Minibinder variants against a bacterial ERCC4 domain-containing protein

Target, the ERCC4 domain-containing protein: MIPRKTDKYWRYKIPNVITIQVDTREQYPLLFPAMIQIGDPELTYKMIPIAVKTERIKLYCGDYVLKEYPRECIAERKASQLEIYKNLNDSHDRIRQAKAFRKLIASCSHPLLLVEASPGELFSNNPRIKNPEIVAHRLSLAIAKYGFHVIFLPWKSRNSDTRRKAGTLLLHLMMGYVLQHTFDVPPHLLEEE

Starting binder: GLTPAQEAEILEIQGSAVEDLKALVEFLTQYVADAGRKKANPGEQLIVALFEEKAQDLVANTKSAEIRRIAQQILRDLAELR

Folding the sequences together gives this model.
């Protein structure tokens, strides 16, 4: 039996489990922790656990979404300089990507671009890109046009712990939108520090 | 068939996952104890069940005796919280 009435947090509708859904077309997705901790809504210095389930499923749009909060935040991954260049400059891919961006912003309140590249990678020389700075220019225009939140997270390594820490950060960013709508937890913690 | 490099990557991912879960079970055990309890409350039992599922998956799928042994200990630790 799993009664919720003895859990003091049931009135805030805080889940004990969240599910991060990862699009099946992701060839090298982030890893995720088995649990995250969020702030206690009544005891601002205490943290409470939320267990994390990971699912691979074909998504309507984007690459990562919280199953329990499908309209809060959807993350779209951009893995490389060349991917961004093709998405924003290639005549055929640009049209496809614009449609995908419109679909993303229509599907959630907080569309998020997860850019898995460093500044060094974004400005690196590429024989298919005569001026690498065009990538940053076109990306900035797309961000402004579509209103994306953007996270630059160059995590790629052979270290699964780093890959999981990146996933942990993504979960917290996505949960920030959820928690902001549900109860006043994160801002007062920042004010106390 | 998996290549040797793919097999090594799987073991590295499994090792990272089992260490993550071990640390989190230790955290959950202390979290419950800090509340003055030996057993998970009803909401926390959902977390225990999910951790059990993850540990059982590792036991079933890993080719590493060491990872399997750690995952089996995690299951015993979770049983104490149940």
């Amino acid at each position: 039996m799993i009664p919720r009435k003895t859990d003091k947090y049931w009135r805030y509708k805080i889940p004990n489990v969240i599910t991060i859904q990862v699009d099946t077309r992701e060839q090298y997705p982030l890893l995720f922790p088995a649990m995250i901790q969020i702030g206690d809504p009544e005891l601002t210095y205490k943290m409470i656990p939320i267990a994390v389930k990971t699912e691979r499923i074909k998504l309507y749009c984007g690459d990562y979404v919280l199953k329990e909060y499908p309209r809060e935040c959807i993350a779209e991954r951009k893995a490389s300089q060349l991917e961004i260049y093709k998405n924003l400059n290639d005549s055929h891919d640009r049209i496809r990507q614009a449609k995908a961006f419109r679909k993303l912003i229509a599907s959630c309140s907080h569309p998020l671009l997860l850019v898995e590249a460093s500044p060094g990678e974004l400005f690196s020389n590429n024989p298919r890109i005569k001026n690498p700075e065009i990538v940053a220019h076109r990306l900035s225009l797309a961000i402004a046009k579509y209103g994306f939140h953007v996270i630059f997270l160059p995590w790629k390594s052979r270290n699964s712990d780093t890959r999981r820490k990146a996933g942990t950060l993504l979960l917290h960013l996505m949960m920030g939108y959820v928690l902001q709508h549900t109860f006043d937890v994160p801002p007062h913690l920042l004010e106390e520090e | 068939g998996l290549t040797p490099a793919q097999e090594a990557e799987i073991l590295e991912i499994q090792g990272s996952a089992v260490e993550d879960l071990k640390a989190l079970v230790e955290f959950l055990t202390q979290y419950v104890a800090d509340a003055g309890r030996k057993k998970a409350n009803p909401g926390e039992q959902l977390i225990v069940a999910l951790f059990e599922e993850k540990a059982q998956d590792l036991v079933a799928n890993t080719k590493s005796a060491e990872i399997r042994r750690i995952a089996q200990q995690i299951l015993r630790d979770l049983a104490e919280l149940r």

All structures and binding effects here were computed rather than measured, so they may be mistaken.

1. E9T, in binder helix 1, had a strongly negative predicted effect. E9 had only grazed the target's Y28 and R163, yet the threonine variant could not be placed reliably on the target. A long acidic side chain near R163 may have supplied an attraction that a short, neutral one could not. The starting binder remained the working design.

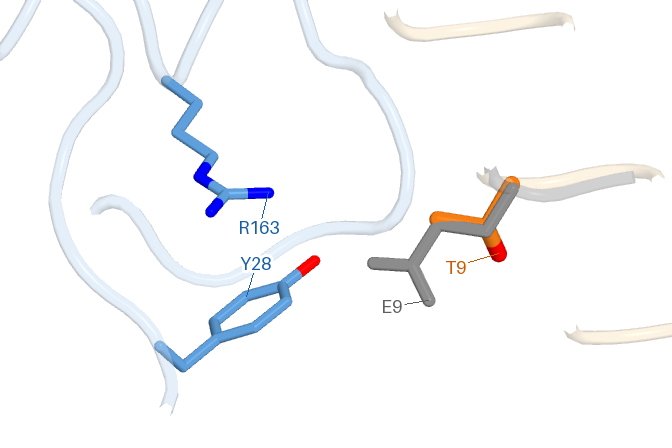
E9T overlaid on the earlier pose near target Y28 and R163, with the old side chain gray, the new one orange and target residues blue. Dashes in these pictures mark polar contacts in a single prediction; the text counts only contacts that most of the models share.

2. With L46F, in helix 2, predicted affinity fell sharply. Leucine had rested against the target's loop residue N16, and the variant had no dependable binding mode. The rigid aromatic ring possibly suited this spot less well than an aliphatic chain. L46 was retained.

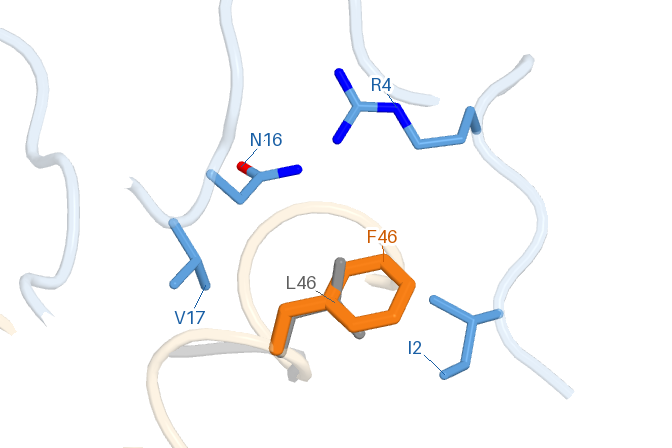
L46F overlaid on the earlier pose, with target I2, R4, N16 and V17.

3. The helix 2 variant L50V was predicted to bind much more tightly. Leucine had lain against the target's strand residues A51, V52 and K53, whereas valine met V17, A51 and K53. Binder E53 also gained a salt bridge to target K53. The smaller hydrophobic side chain may have let the helix settle better against the strands. This became the working design.

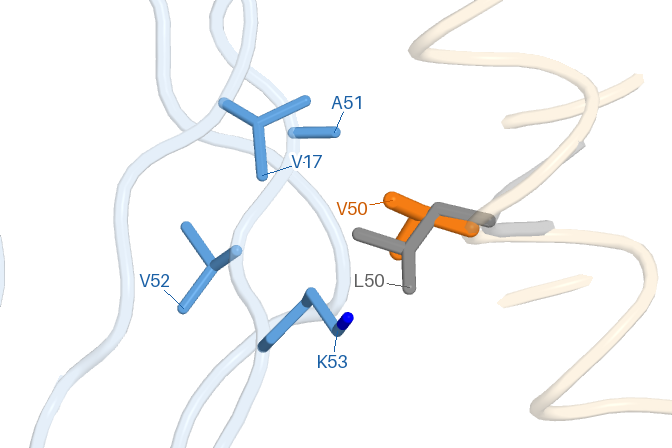
L50V among target V17, A51, V52 and K53.

4. Combining I13K and F27Q in helix 1 with I47M in helix 2 greatly reduced predicted binding. I13 had contacted target L31, F27 had covered target M35 and Q37, and I47 had sat on target P49 and A51. No convincing complex emerged for the variant. Placing polar groups on largely nonpolar surfaces was a plausible cost, though no single edit could be blamed. None was kept.

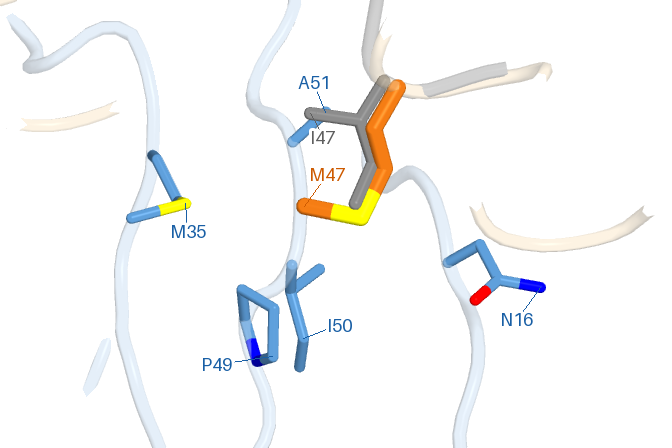
I47M with target N16, M35, P49, I50 and A51.

5. Predicted affinity was far lower with E9R, E12D and E53N together. In the working design, E9 and E53 formed salt bridges to target R163 and K53, respectively, and E12 hydrogen-bonded to target S160. The variant's position on the target was uncertain. Removing acidic partners for the basic residues, and setting an arginine opposite R163, probably contributed. The set was dropped.

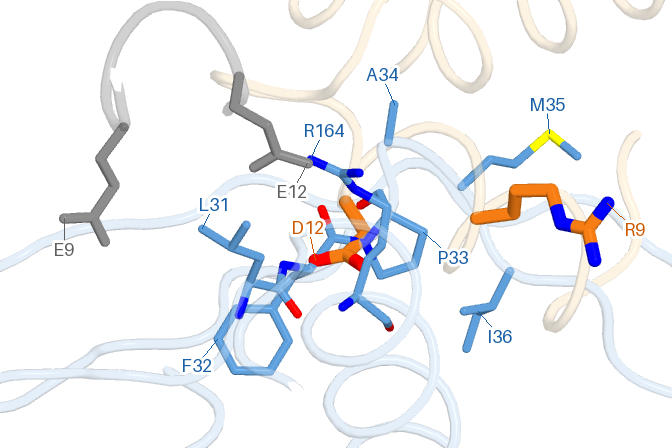
E12D and E9R overlaid on the earlier pose, with target L31 through I36 and R164.

6. D20E and L24I in helix 1, with K54E in helix 2, had a large negative predicted effect. E20 preserved the hydrogen bond to the target's A34 backbone and formed a salt bridge with target R164, while I24 still met target A34 and M35. E54, however, lost lysine's hydrogen bond to the target's V52 backbone and most of its contact with A34. Glutamate cannot donate a hydrogen bond to a backbone carbonyl, a loss that may have outweighed the gains. The working design stood.

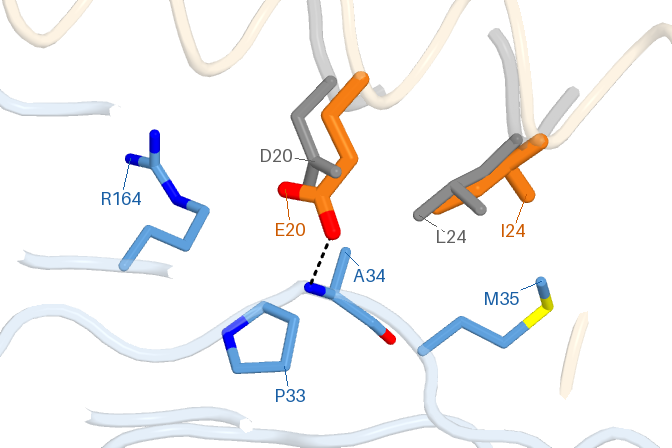
D20E and L24I beside target P33, A34, M35 and R164.

7. I13T left predicted binding essentially unchanged. Threonine maintained isoleucine's contact with target L31 and added a hydrogen bond to target S160. The new polar interaction may have roughly offset the smaller hydrophobic surface. The working design kept I13.

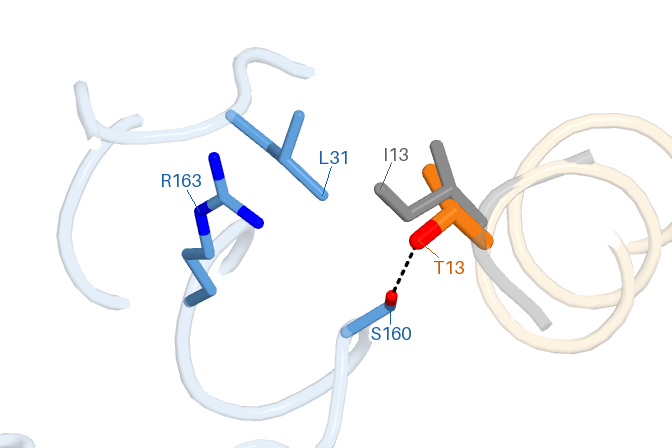
I13T with target L31, S160 and R163.

8. A variant carrying E12R, I13V and the helix 2 edit G43Y was predicted to bind far more weakly. V13 still touched target L31, and Y43 leaned on target N16, which glycine had scarcely reached. R12 lost glutamate's hydrogen bonds to the side chain and backbone of target S160. Losing that acceptor was a likely cost, although the edits were not tested separately. All were discarded.

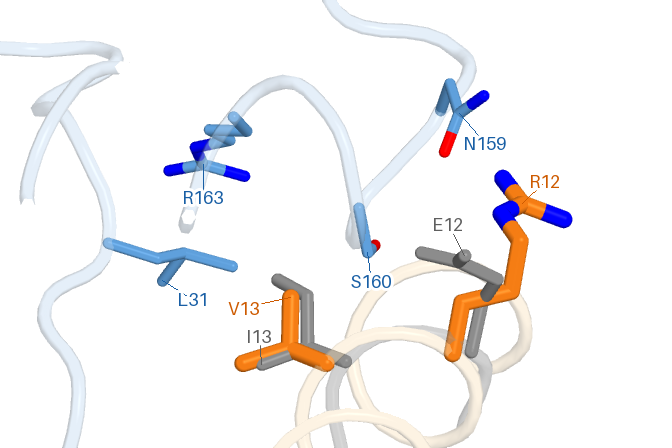
I13V and E12R near target L31, N159, S160 and R163.

9. Under I47R, predicted affinity fell steeply. Arginine stayed against target P49 and A51 and added a hydrogen bond to target N16, but binder F27 lost contact with target Q37, and binder Y31 with target P49. The long, charged side chain seemed to disturb the neighboring aromatic packing more than its hydrogen bond could repay. I47 stayed.

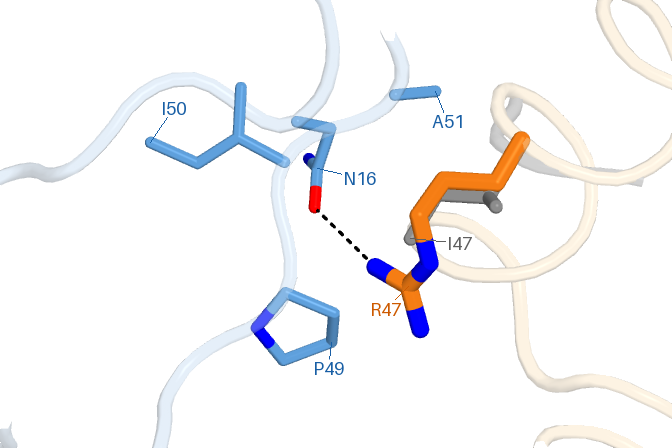
I47R with target N16, P49, I50 and A51.

10. The predicted effect of I47A, F51A and E53M, all in helix 2, was strongly negative. I47 had covered target P49 and A51, F51 had lain on target A34 and M35, and E53 had paired with target K53. The variant found no reliable placement. The alanines probably hollowed out the hydrophobic interface, but their share could not be separated from that of the lost charge. The edits were not carried forward.

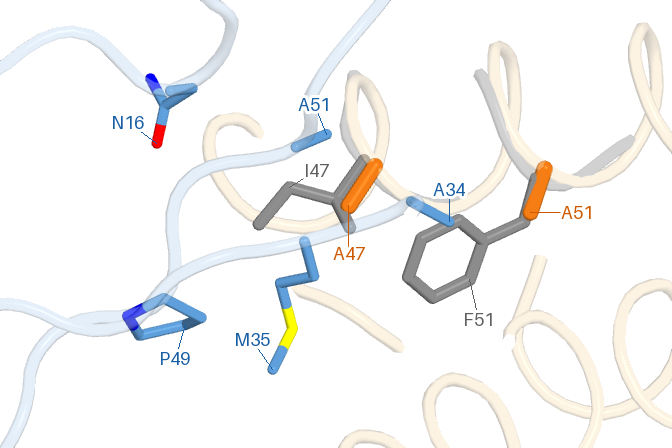
I47A and F51A overlaid on the earlier pose, with target N16, A34, M35, P49 and A51.

11. G43D, L46F and K54R together gave much lower predicted affinity. D43 and F46 both contacted target N16. R54 kept lysine's hydrogen bond to the target's V52 backbone and also reached the backbone of F32 and P33. Meanwhile, binder D20 lost its hydrogen bond to target A34, and E53 lost its salt bridge. These losses may have mattered, as may L46F, which had been unfavorable alone. The working design was unaltered.

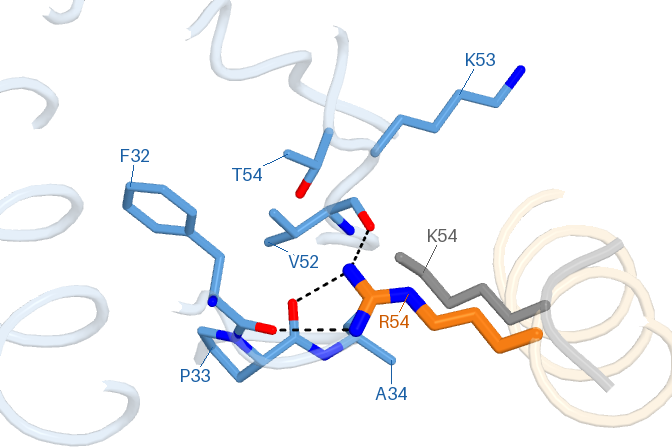
K54R with target F32, P33, A34, V52, K53 and T54.

12. With I13S and A17L in helix 1, plus I47Y, predicted binding was greatly reduced. S13 only brushed target L31, and L17, like the alanine before it, hardly reached target R164. Y47 touched target N16 and P49 but no longer A51. Despite some new packing elsewhere, E12 lost its hydrogen bonds to target S160, and L24 its contact with target A34. Shrinking one side chain while enlarging others may have unsettled the fit. None was adopted.

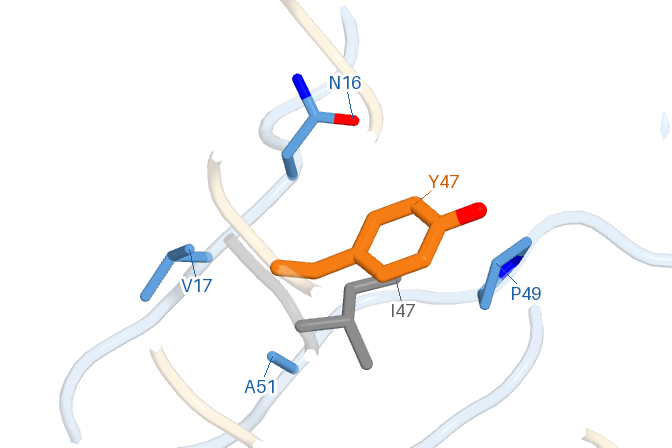
I47Y beside target N16, V17, P49 and A51.

13. The variant with I13H, G43N and K54L was predicted to bind much more weakly. The binder shifted on the target, with H13 hydrogen-bonding to target R164 and N43 just reaching target W10. L54 lay against target K53 without lysine's bond to the V52 backbone. E12 gained a salt bridge to target R164 but left the target's S160 backbone and approached its acidic D161. Lost backbone bonds and charge repulsion were plausible causes. The variant was set aside.

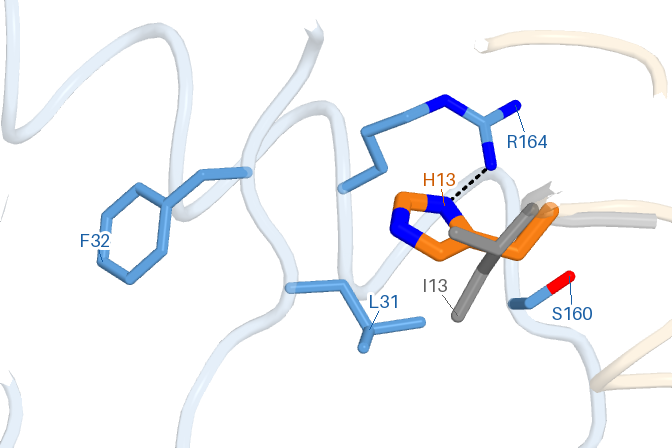
I13H with the old binder overlaid on the new pose, near target L31, F32, S160 and R164.

14. With E12D, E19R and L24S, all in helix 1, predicted affinity rose. D12 preserved the hydrogen bonds to target S160. R19 formed a salt bridge with target D161, where E19 had made no lasting contact. S24 kept target M35 but lost A34. Binder D20 gained contact with target P33, and F27 with target M47 and P49, while the E53 salt bridge disappeared. The new charge pair was a reasonable explanation, but no variant isolated it. All three edits joined L50V in the working design.

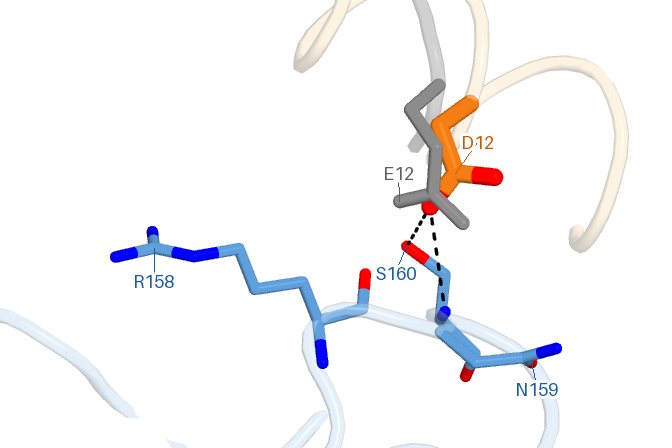
E12D near target R158, N159 and S160.

15. L46K made no appreciable difference to predicted affinity. Lysine rested against target N16 as leucine had, perhaps because its flexible aliphatic stem offered a similar surface. The working design kept L46.

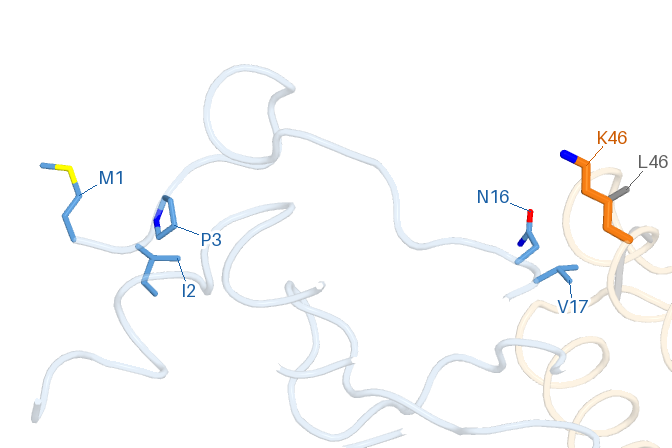
L46K with target M1, I2, P3, N16 and V17.

The best design overall was variant 14, which carried E12D, E19R, L24S and L50V and was predicted to bind far more tightly than the starting binder.

Final sequence: GLTPAQEAEILDIQGSAVRDLKASVEFLTQYVADAGRKKANPGEQLIVAVFEEKAQDLVANTKSAEIRRIAQQILRDLAELR

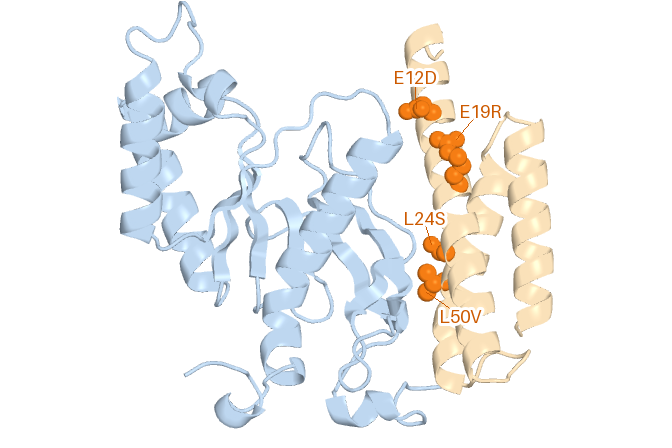
The final complex, with the target pale blue, the binder pale orange and side chains that differ from the start shown as orange spheres.

For this target, the predictions favored a hydrophobic patch flanked by polar anchors. Binder F27, Y31, I47 and F51 covered the target surface around A34, M35, P49 and A51. Compact valine was preferred to leucine at binder position 50, the only improvement traced to a single edit. Along helix 1, the favored pattern was glutamate at 9 facing target R163, an acidic hydrogen-bond acceptor at 12 for target S160, and D20 bonding to the target's A34 backbone. R19 opposite target D161 and a small serine at 24 were favored as part of a combination. On helix 2, K54 reached the target's V52 backbone, and every variant replacing it fared poorly, though always alongside other edits.

Binder position 13 tolerated threonine, position 46 tolerated lysine, and the E53 salt bridge appeared dispensable. The predictions argued against threonine at 9, phenylalanine at 46 and arginine at 47, and, less directly, against arginine at 12 or stripping the aromatic side chains at 27 and 51. Added hydrogen bonds did not improve predicted binding in variants that also gave up established backbone bonds or aromatic packing.